The target is a DUF1801 domain-containing protein.

Target sequence: MTAEVDAYLAKLPENARATLEILRKTIRAVAPDATETISYGVPGFKLKRPLVSYGAARNHCALYVMSPAVMEALADELRGYDTSKGTVRFPIDQPLPAELVKKLVQRRIAETEAAT

Starting antibody Fv, numbered sequentially along each chain: VH: DVQLQESGPSLVKPSQTLSLTCSVTGDSISRGSWSWIRKFPGNRLEYMGFVKYGRGTYYNPSLKSRISITRDTSKNQYYLDLNSVTTEDTATYYCANDDLDYWGQGTLVTVSA VL: DIVLTQSPATLSVTPGNSVSLSCRASQSVVFELHWYQQKSHESPRLLIKYADKLESGIPSRFSGSGSGTDFTLSINSVETEDFGMYFCQQSLDNPVTFGGGTKLEIK

Computed backbone of the complex, before any changes:
């Protein structure tokens, strides 16, 4: 799956690729045992269960947290971002802060482990 | 509130250039991206392209080199030029912002001899 | 180009009943799917962004759902002002593309 994620990122415009490589690195640092996947045409990370996915659209990047509960738990830190129930959107040239990404992924890991 | 308004001729002869103006109020076109869309008879919508600051443009490949989108920030206007039109270019033309949440009223352009 | 296929092409409904409109994408658009209403002689009006985010000023009887390739616009208890055309639109890739539309008409 890493090679498929590399192929996905290689097709992106340079600014989107650079931004998502930063996100990819941060997630990997938080979840070093997670494996990379492709689901619904976008890259993601999983342990026993899917953790998060991420990708680019024509005018933004997104982190798909896939958890309304995690989004609610971090609502204060997410203030100012464009969000849906389980998605954080950010400008193509403005990476999400590493500390915010770490909090989102750590809570998602805890959530998926508790559900098992 | 952002408002967009199309203006230009309603009738163009085949092989001529269709030229339209979008006048924007309530926001500056010096920021962001600004789009043109058209709707053909039969309700088919086609995204034509956008212009953004710094000469950035995108044109739908279906229009190839026939399309040009330009702007004049001092007038807060942007423009569509579509060259070598045929009767198949008869449509209602809309201008819109990048997110396509603000649209102009639309102007019907008929291409006919 | 990402093709969006809407069904049905025409939907006849008595006011007060509820309806669902379908939009299917030729490849995954993740959540980058938006819904518009267009009444006769008007410009398109954005109803729903990103599959399920209701736009400000749009009545709560409108809702959206779906992800990937299958999306639904639902109208709970249709009102007479709701008749007209409905289009889906994807913003995952350029060119932006639209569905062929569903006409909602009075039965």
């Amino acid at each position: 799956m890493t090679a498929e994620v590399d192929a996905y990122l290689a097709k992106l415009p340079e600014n989107a690729r650079a931004t998502l490589e930063i996100l990819r690195k941060t997630i990997r640092a938080v979840a070093p045992d997670a494996t990379e996947t492709i689901s619904y045409g976008v890259p993601g990370f999983k342990l026993k269960r899917p953790l998060v996915s991420y990708g680019a659209a024509r005018n933004h990047c997104a982190l798909y947290v896939m958890s309304p509960a995690v989004m609610e738990a971090l609502a204060d830190e997410l203030r100012g971002y464009d969000t849906s129930k389980g998605t954080v959107r950010f400008p193509i040239d403005q990476p999400l802060p590493a500390e915010l990404v770490k909090k989102l992924v750590q809570r998602r890991i805890a959530e998926t482990e508790a559900a098992t | 509130d952002v408002q967009l308004q199309e203006s230009g001729p309603s009738l163009v002869k085949p092989s001529q250039t269709l030229s339209l103006t979008c006048s924007v109020t309530g926001d500056s076109i010096s920021r962001g991206s600004w789009s043109w869309i058209r709707k053909f008879p039969g309700n088919r919508l086609e995204y034509m392209g956008f212009v953004k600051y710094g000469r950035g443009t995108y044109y739908n490949p279906s229009l190839k080199s026939r399309i040009s989108i330009t702007r004049d920030t001092s007038k807060n206007q942007y423009y569509l030029d579509l060259n070598s039109v045929t009767t198949e270019d008869t449509a209602t033309y809309y201008c819109a912002n990048d997110d396509l949440d603000y649209w102009g009223q639309g102007t019907l352009v008929t291409v006919s001899a | 180009d990402i093709v969006l296929t809407q069904s049905p092409a025409t939907l006849s409904v008595t006011p007060g009943n509820s309806v669902s409109l379908s939009c299917r994408a030729s490849q995954s658009v993740v959540f980058e799917l938006h819904w518009y209403q267009q009444k006769s002689h008007e410009s398109p009006r954005l109803l729903i962004k990103y599959a399920d985010k209701l736009e400000s000023g749009i009545p709560s009887r409108f809702s959206g759902s779906g992800s990937g390739t299958d999306f639904t616009l639902s109208i709970n208890s249709v009102e007479t002002e709701d008749f007209g055309m409905y289009f889906c639109q994807q913003s995952l890739d350029n060119p932006v593309t639209f569905g062929g539309g569903t006409k909602l008409e009075i039965k």

All structures and outcomes here are computed predictions, not laboratory measurements.

## Step 1: VL S28M

Is VL S28M expected to raise or lower affinity? It is expected to lower it, so the starting design remains the parent, the best design so far. In CDR-L1, Ser28 rests against target Tyr40 and hydrogen-bonds to its backbone. Methionine touches target Tyr40 and Gly41 but loses that bond, which the added packing apparently cannot repay.

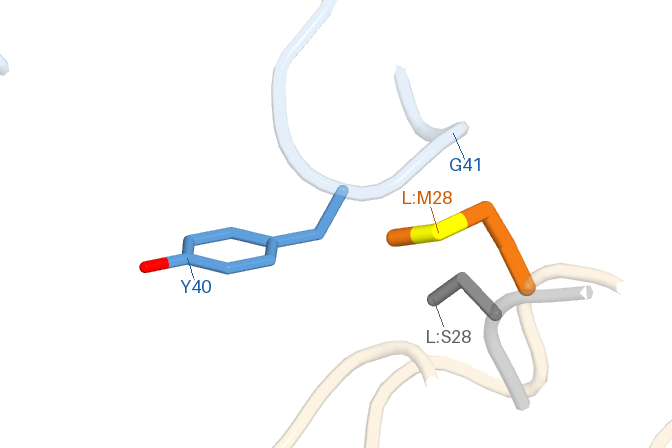
VL S28M beside target Tyr40 and Gly41, with the old side chain gray, the new one orange and target residues blue. Here and below, any dashes link polar atoms that lie close in one sampled model; some don't hold up in repeat predictions, and the text doesn't count them.

## Step 2: VL S28V, Y50R and L92Y

Can we make VL S28V, Y50R and L92Y without losing predicted binding? No, it drops sharply. In the parent, these positions meet target Tyr40, His60 and Arg89, and Ala57 and Arg58, respectively. The variant cannot be placed reliably. The new arginine might repel target Arg89, but no single replacement can be blamed.

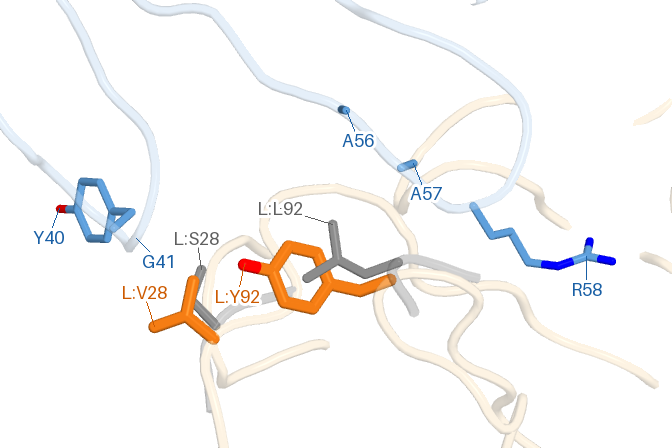
VL L92Y and S28V overlaid on the parent's pose, near target Tyr40, Ala57 and Arg58.

## Step 3: VL S91G

Does VL S91G make a better or a worse binder? A better one, by prediction, and it becomes the parent. Ser91 in CDR-L3 lies against target Arg58, and their backbones share a hydrogen bond. Glycine keeps the bond and sheds the side chain, perhaps letting the loop settle more comfortably around the arginine.

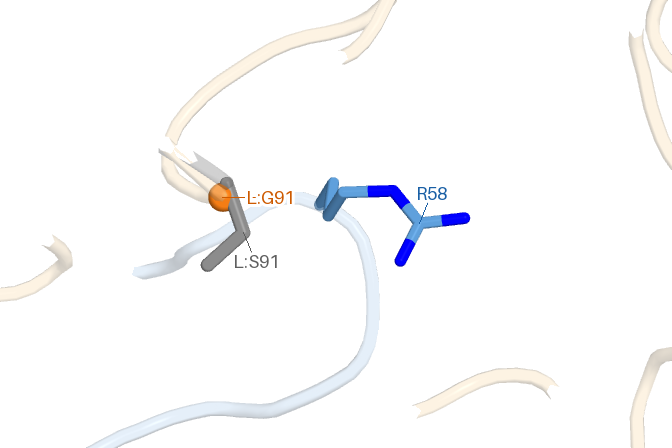
VL S91G beside target Arg58.

## Step 4: VL Y50N

Does VL Y50N strengthen, weaken or preserve binding? It weakens it greatly, by the computed estimate. Tyr50 in CDR-L2 lies against target His60 and Arg89, both good partners for an aromatic ring. Asparagine probably cannot cover that surface, though the variant's structure is too uncertain to tell.

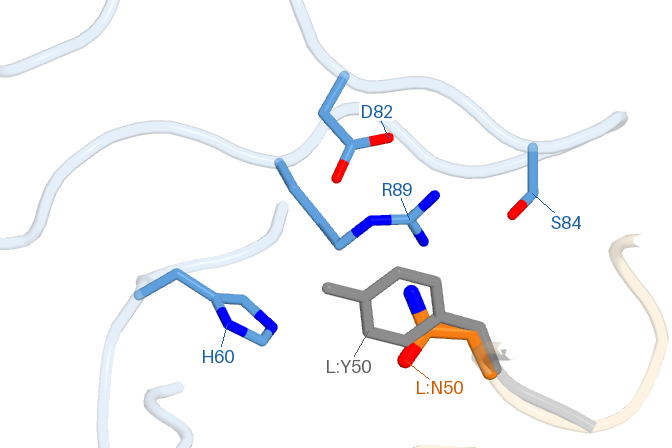
VL Y50N overlaid on the parent's pose, near target His60, Asp82, Ser84 and Arg89.

## Step 5: VL Y50A

Does VL Y50A help the antibody bind? No, predicted binding is far worse. Alanine loses target His60 and only grazes Arg89. New contacts appear between VL Glu32 and target Tyr64, VL Lys49 and target Asp82, and VL Asp52 and target Lys85, but they seem a poor substitute for the ring.

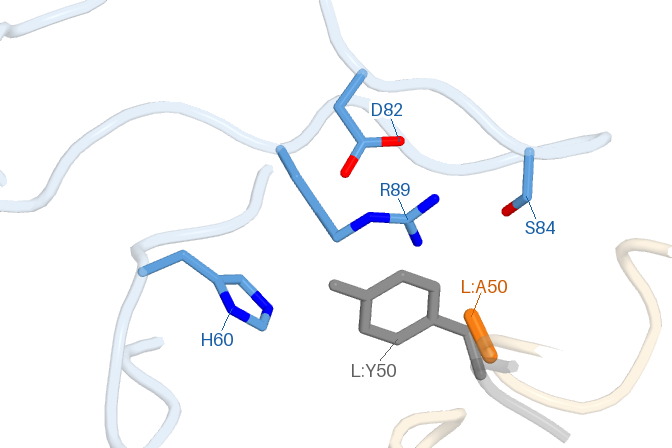
VL Y50A among target His60, Asp82, Ser84 and Arg89.

## Step 6: VL K53L

Should we expect VL K53L to enhance or reduce affinity? A large reduction is expected. Lys53 in CDR-L2 forms a salt bridge with target Asp82 and a hydrogen bond to the Thr83 backbone. Leucine can make neither and merely brushes target Thr83 and Ser84. Those polar bonds appear to outweigh any repulsion between the lysine and nearby target Arg89.

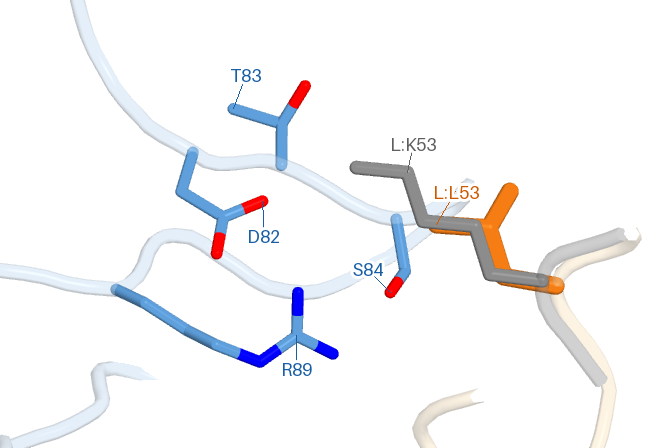
VL K53L near target Asp82, Thr83, Ser84 and Arg89.

## Step 7: VL V96L

Can we order VL V96L without worrying about binding? No, binding is predicted to fall steeply. Val96 in CDR-L3 sits against target Arg58, and the leucine variant finds no dependable binding position. Since both residues are hydrophobic, the likely problem is fitting a longer, differently branched side chain.

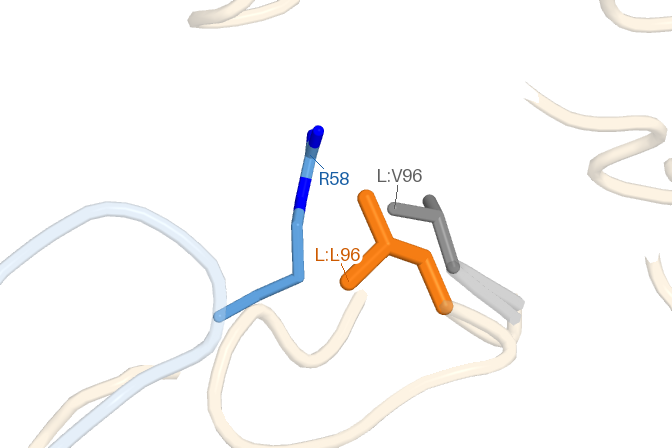
VL V96L beside target Arg58.

## Step 8: VH D98E with VL N94Y and V96F

Do VH D98E, VL N94Y and VL V96F make a better or a worse binder? A much worse one, as modelled. In CDR-H3, Asp98 holds target Arg58 through a salt bridge and a backbone hydrogen bond, and also bonds to Asn59. VL Asn94 and Val96 flank the same arginine. Enlarging all three may crowd it, but no trustworthy structure emerges and their effects cannot be separated.

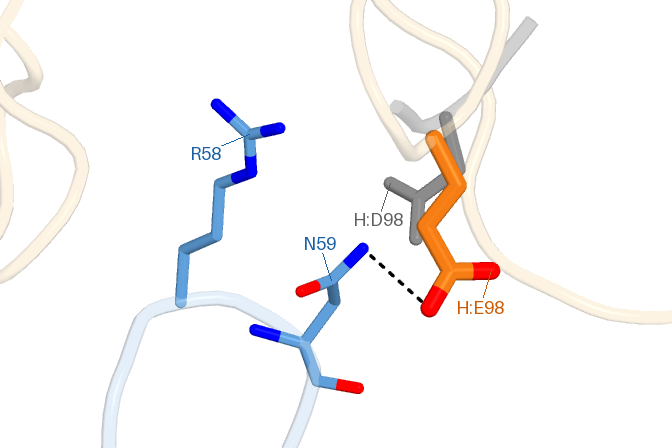
VH D98E beside target Arg58 and Asn59.

## Step 9: VH F50Q

What is the best estimate for VH F50Q: stronger, weaker or preserved binding? Predicted binding is roughly preserved, and the parent stays. Phenylalanine and glutamine both only skim target Arg58 from this CDR-H2 position, which may explain the tolerance. Elsewhere, VL Ser28 regains packing against target Tyr40 without evident benefit.

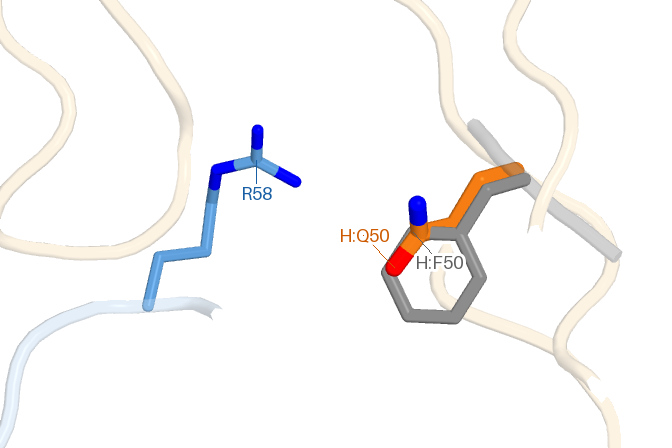
VH F50Q near target Arg58.

## Step 10: VL G91T

Does VL G91T improve binding? No, it is predicted to be far weaker. Gly91 bonds backbone to backbone with target Arg58, while the threonine variant has no reliable placement. Glycine beats serine, and branched threonine fares badly, suggesting there is little room for a side chain here.

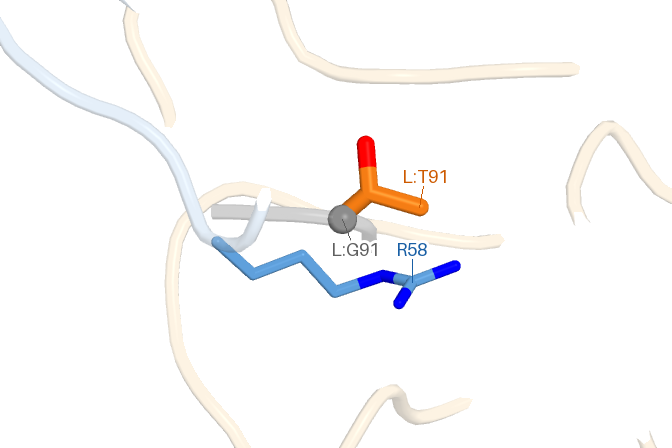
VL G91T beside target Arg58.

## Step 11: VH Y53W

Is VH Y53W expected to increase or decrease affinity? It is expected to do neither, so tyrosine stays. Neither ring makes lasting contact with the target from this CDR-H2 position, so the larger one presumably has nothing to grip.

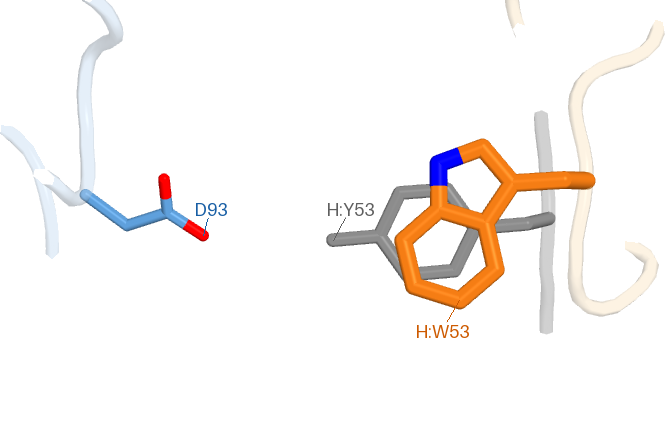
VH Y53W shown with target Asp93.

## Step 12: VL D93R

Can we make VL D93R without sacrificing binding? Yes, binding is predicted to improve, and this becomes the parent. In CDR-L3, Asp93 hardly touches target Arg58. Arginine reverses the charge and adds only a glancing contact with target Tyr8. These faint contacts do not explain the gain.

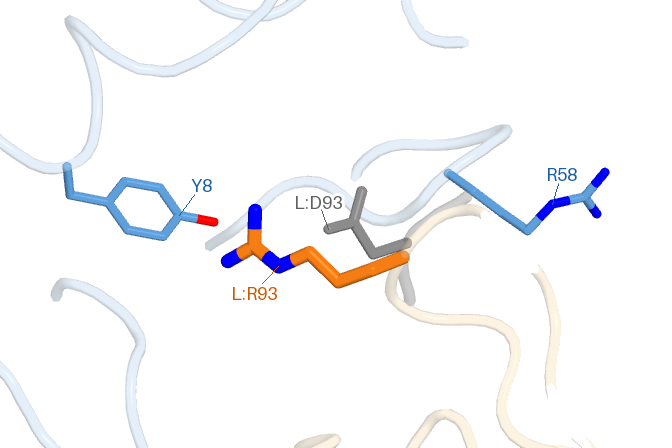
VL D93R near target Tyr8 and Arg58.

## Step 13: VL Y50D

Does VL Y50D leave us with a better or a worse binder? A far worse one, the prediction says. Aspartate forms a salt bridge with target Arg89 and touches Ser84, but gives up the ring's packing against His60 and Arg89.

Its neighbours shift too. VL Glu32 trades target Ala57 for Tyr64 and Arg89, VL Lys53 loses its bridge to target Asp82, and VH Asp99 comes near that same negative residue. Complementing one charge seems insufficient to replace the tyrosine.

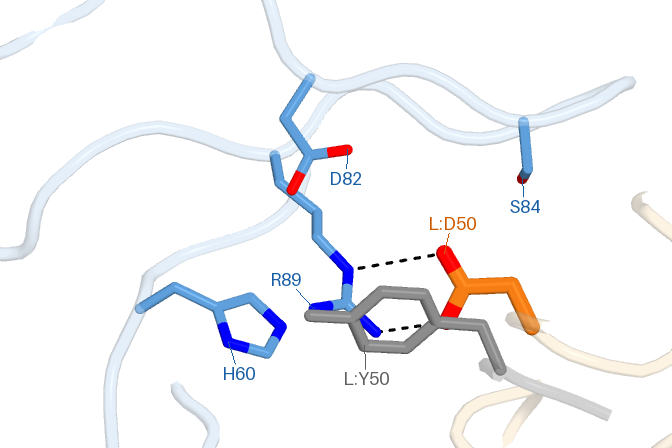
VL Y50D among target His60, Asp82, Ser84 and Arg89.

## Step 14: VH D99H with VL L92I and R93S

Do VH D99H, VL L92I and VL R93S strengthen, weaken or preserve binding? They strengthen it, by the computed estimate, and all three carry forward. In CDR-H3, His99 swaps aspartate's hydrogen bond to target Asn59 for a light touch. In CDR-L3, Ile92 keeps leucine's packing against target Ala57 and backbone bond to Arg58, while Ser93 leaves target Tyr8 and still grazes Arg58. The contacts offer no clear reason, and the credit belongs to the set.

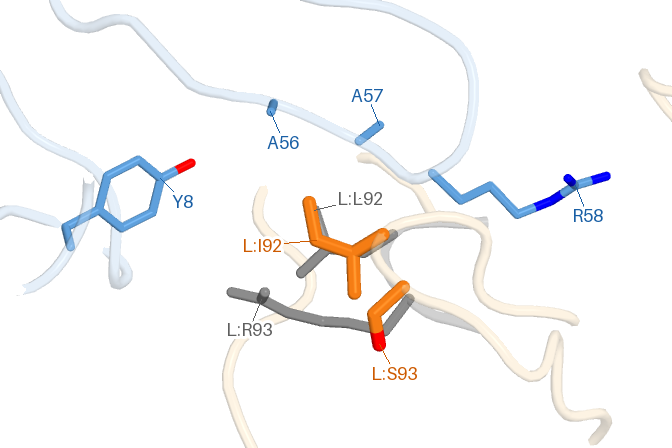
VL L92I and R93S near target Tyr8, Ala56, Ala57 and Arg58.

## Step 15: VL F31V, Y50S and I92L

Do VL F31V, Y50S and I92L tighten binding? No, modelled binding is much weaker. Val31 in CDR-L1 still meets target Tyr64, and Leu92 keeps isoleucine's contacts. Ser50 exchanges packing against target His60 and Arg89 for a hydrogen bond to Arg89, while VL Lys49 pairs with target Asp82 but approaches the positive Arg89. Earlier steps make the missing tyrosine the main suspect, though this one does not isolate it.

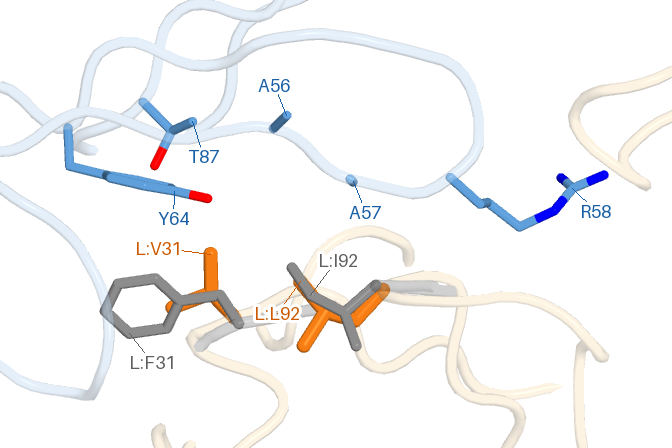
VL I92L and F31V near target Ala57, Arg58 and Tyr64.

## Step 16: VH L100E with VL F31Y and I92M

Are VH L100E, VL F31Y and VL I92M expected to enhance or reduce affinity? They are expected to reduce it, so the parent stands. VL Tyr31 retains contact with target Tyr64, as does VL Met92 with target Ala57 and Arg58. In CDR-H3, Leu100 has no stable target contact, whereas Glu100 forms a salt bridge with Arg58. However, VH Asp98 loses both its bridge and its backbone bond to that arginine. The two acids may compete, although the VL replacements could also contribute.

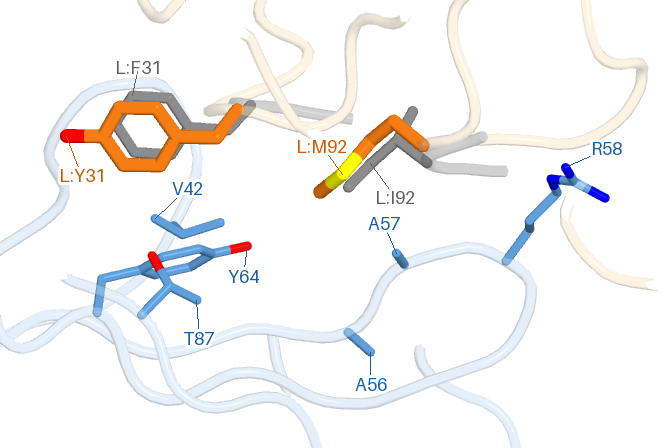
VL I92M and F31Y near target Val42, Ala57, Arg58 and Tyr64.

## The resulting design

The best design comes from step 14 and is predicted to bind far better than the start. It carries VH D99H and VL S91G, L92I and D93S.

Final sequence: VH: DVQLQESGPSLVKPSQTLSLTCSVTGDSISRGSWSWIRKFPGNRLEYMGFVKYGRGTYYNPSLKSRISITRDTSKNQYYLDLNSVTTEDTATYYCANDHLDYWGQGTLVTVSA VL: DIVLTQSPATLSVTPGNSVSLSCRASQSVVFELHWYQQKSHESPRLLIKYADKLESGIPSRFSGSGSGTDFTLSINSVETEDFGMYFCQQGISNPVTFGGGTKLEIK

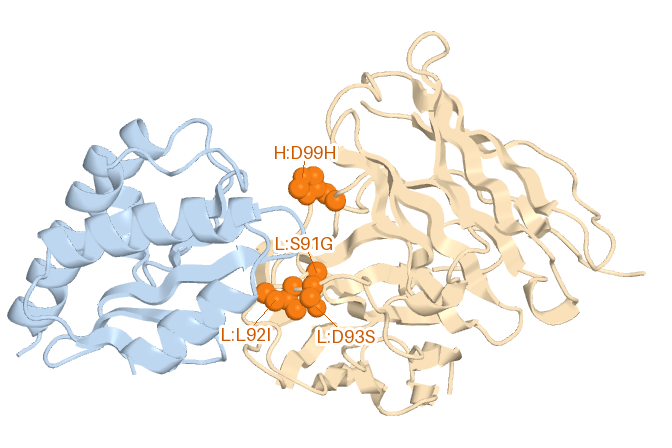
The final complex, with the target pale blue, the binder pale orange and side chains that differ from the start as orange spheres.

## What this target wants

The predictions favor a close fit around target Arg58: an aspartate at VH 98 for the salt bridge, glycine at VL 91 and a compact valine at VL 96. Hydrophobic VL Ile92 covers target Ala57 while its backbone bonds to Arg58. At a second patch, they favor aromatic VL Tyr50 against target His60 and Arg89, with positive VL Lys53 reaching Asp82 and Thr83.

Small, polar VL Ser28 bonds to the backbone of target Tyr40, and hydrophobic VL Val30 and Phe31 cover the target's Val42 and Tyr64 surface. The final model also pairs VL Glu32 with target His60 and VH Arg55 with target Asp93, though neither is tested by replacement.

VH 50, VH 53 and VL 93 appear to allow some variation. The predictions argue against adding bulk at VL 91 or 96, replacing the VL Tyr50 ring with a small or charged group, and making VL 28 or 53 hydrophobic. They also suggest caution with any new salt bridge that displaces an existing one.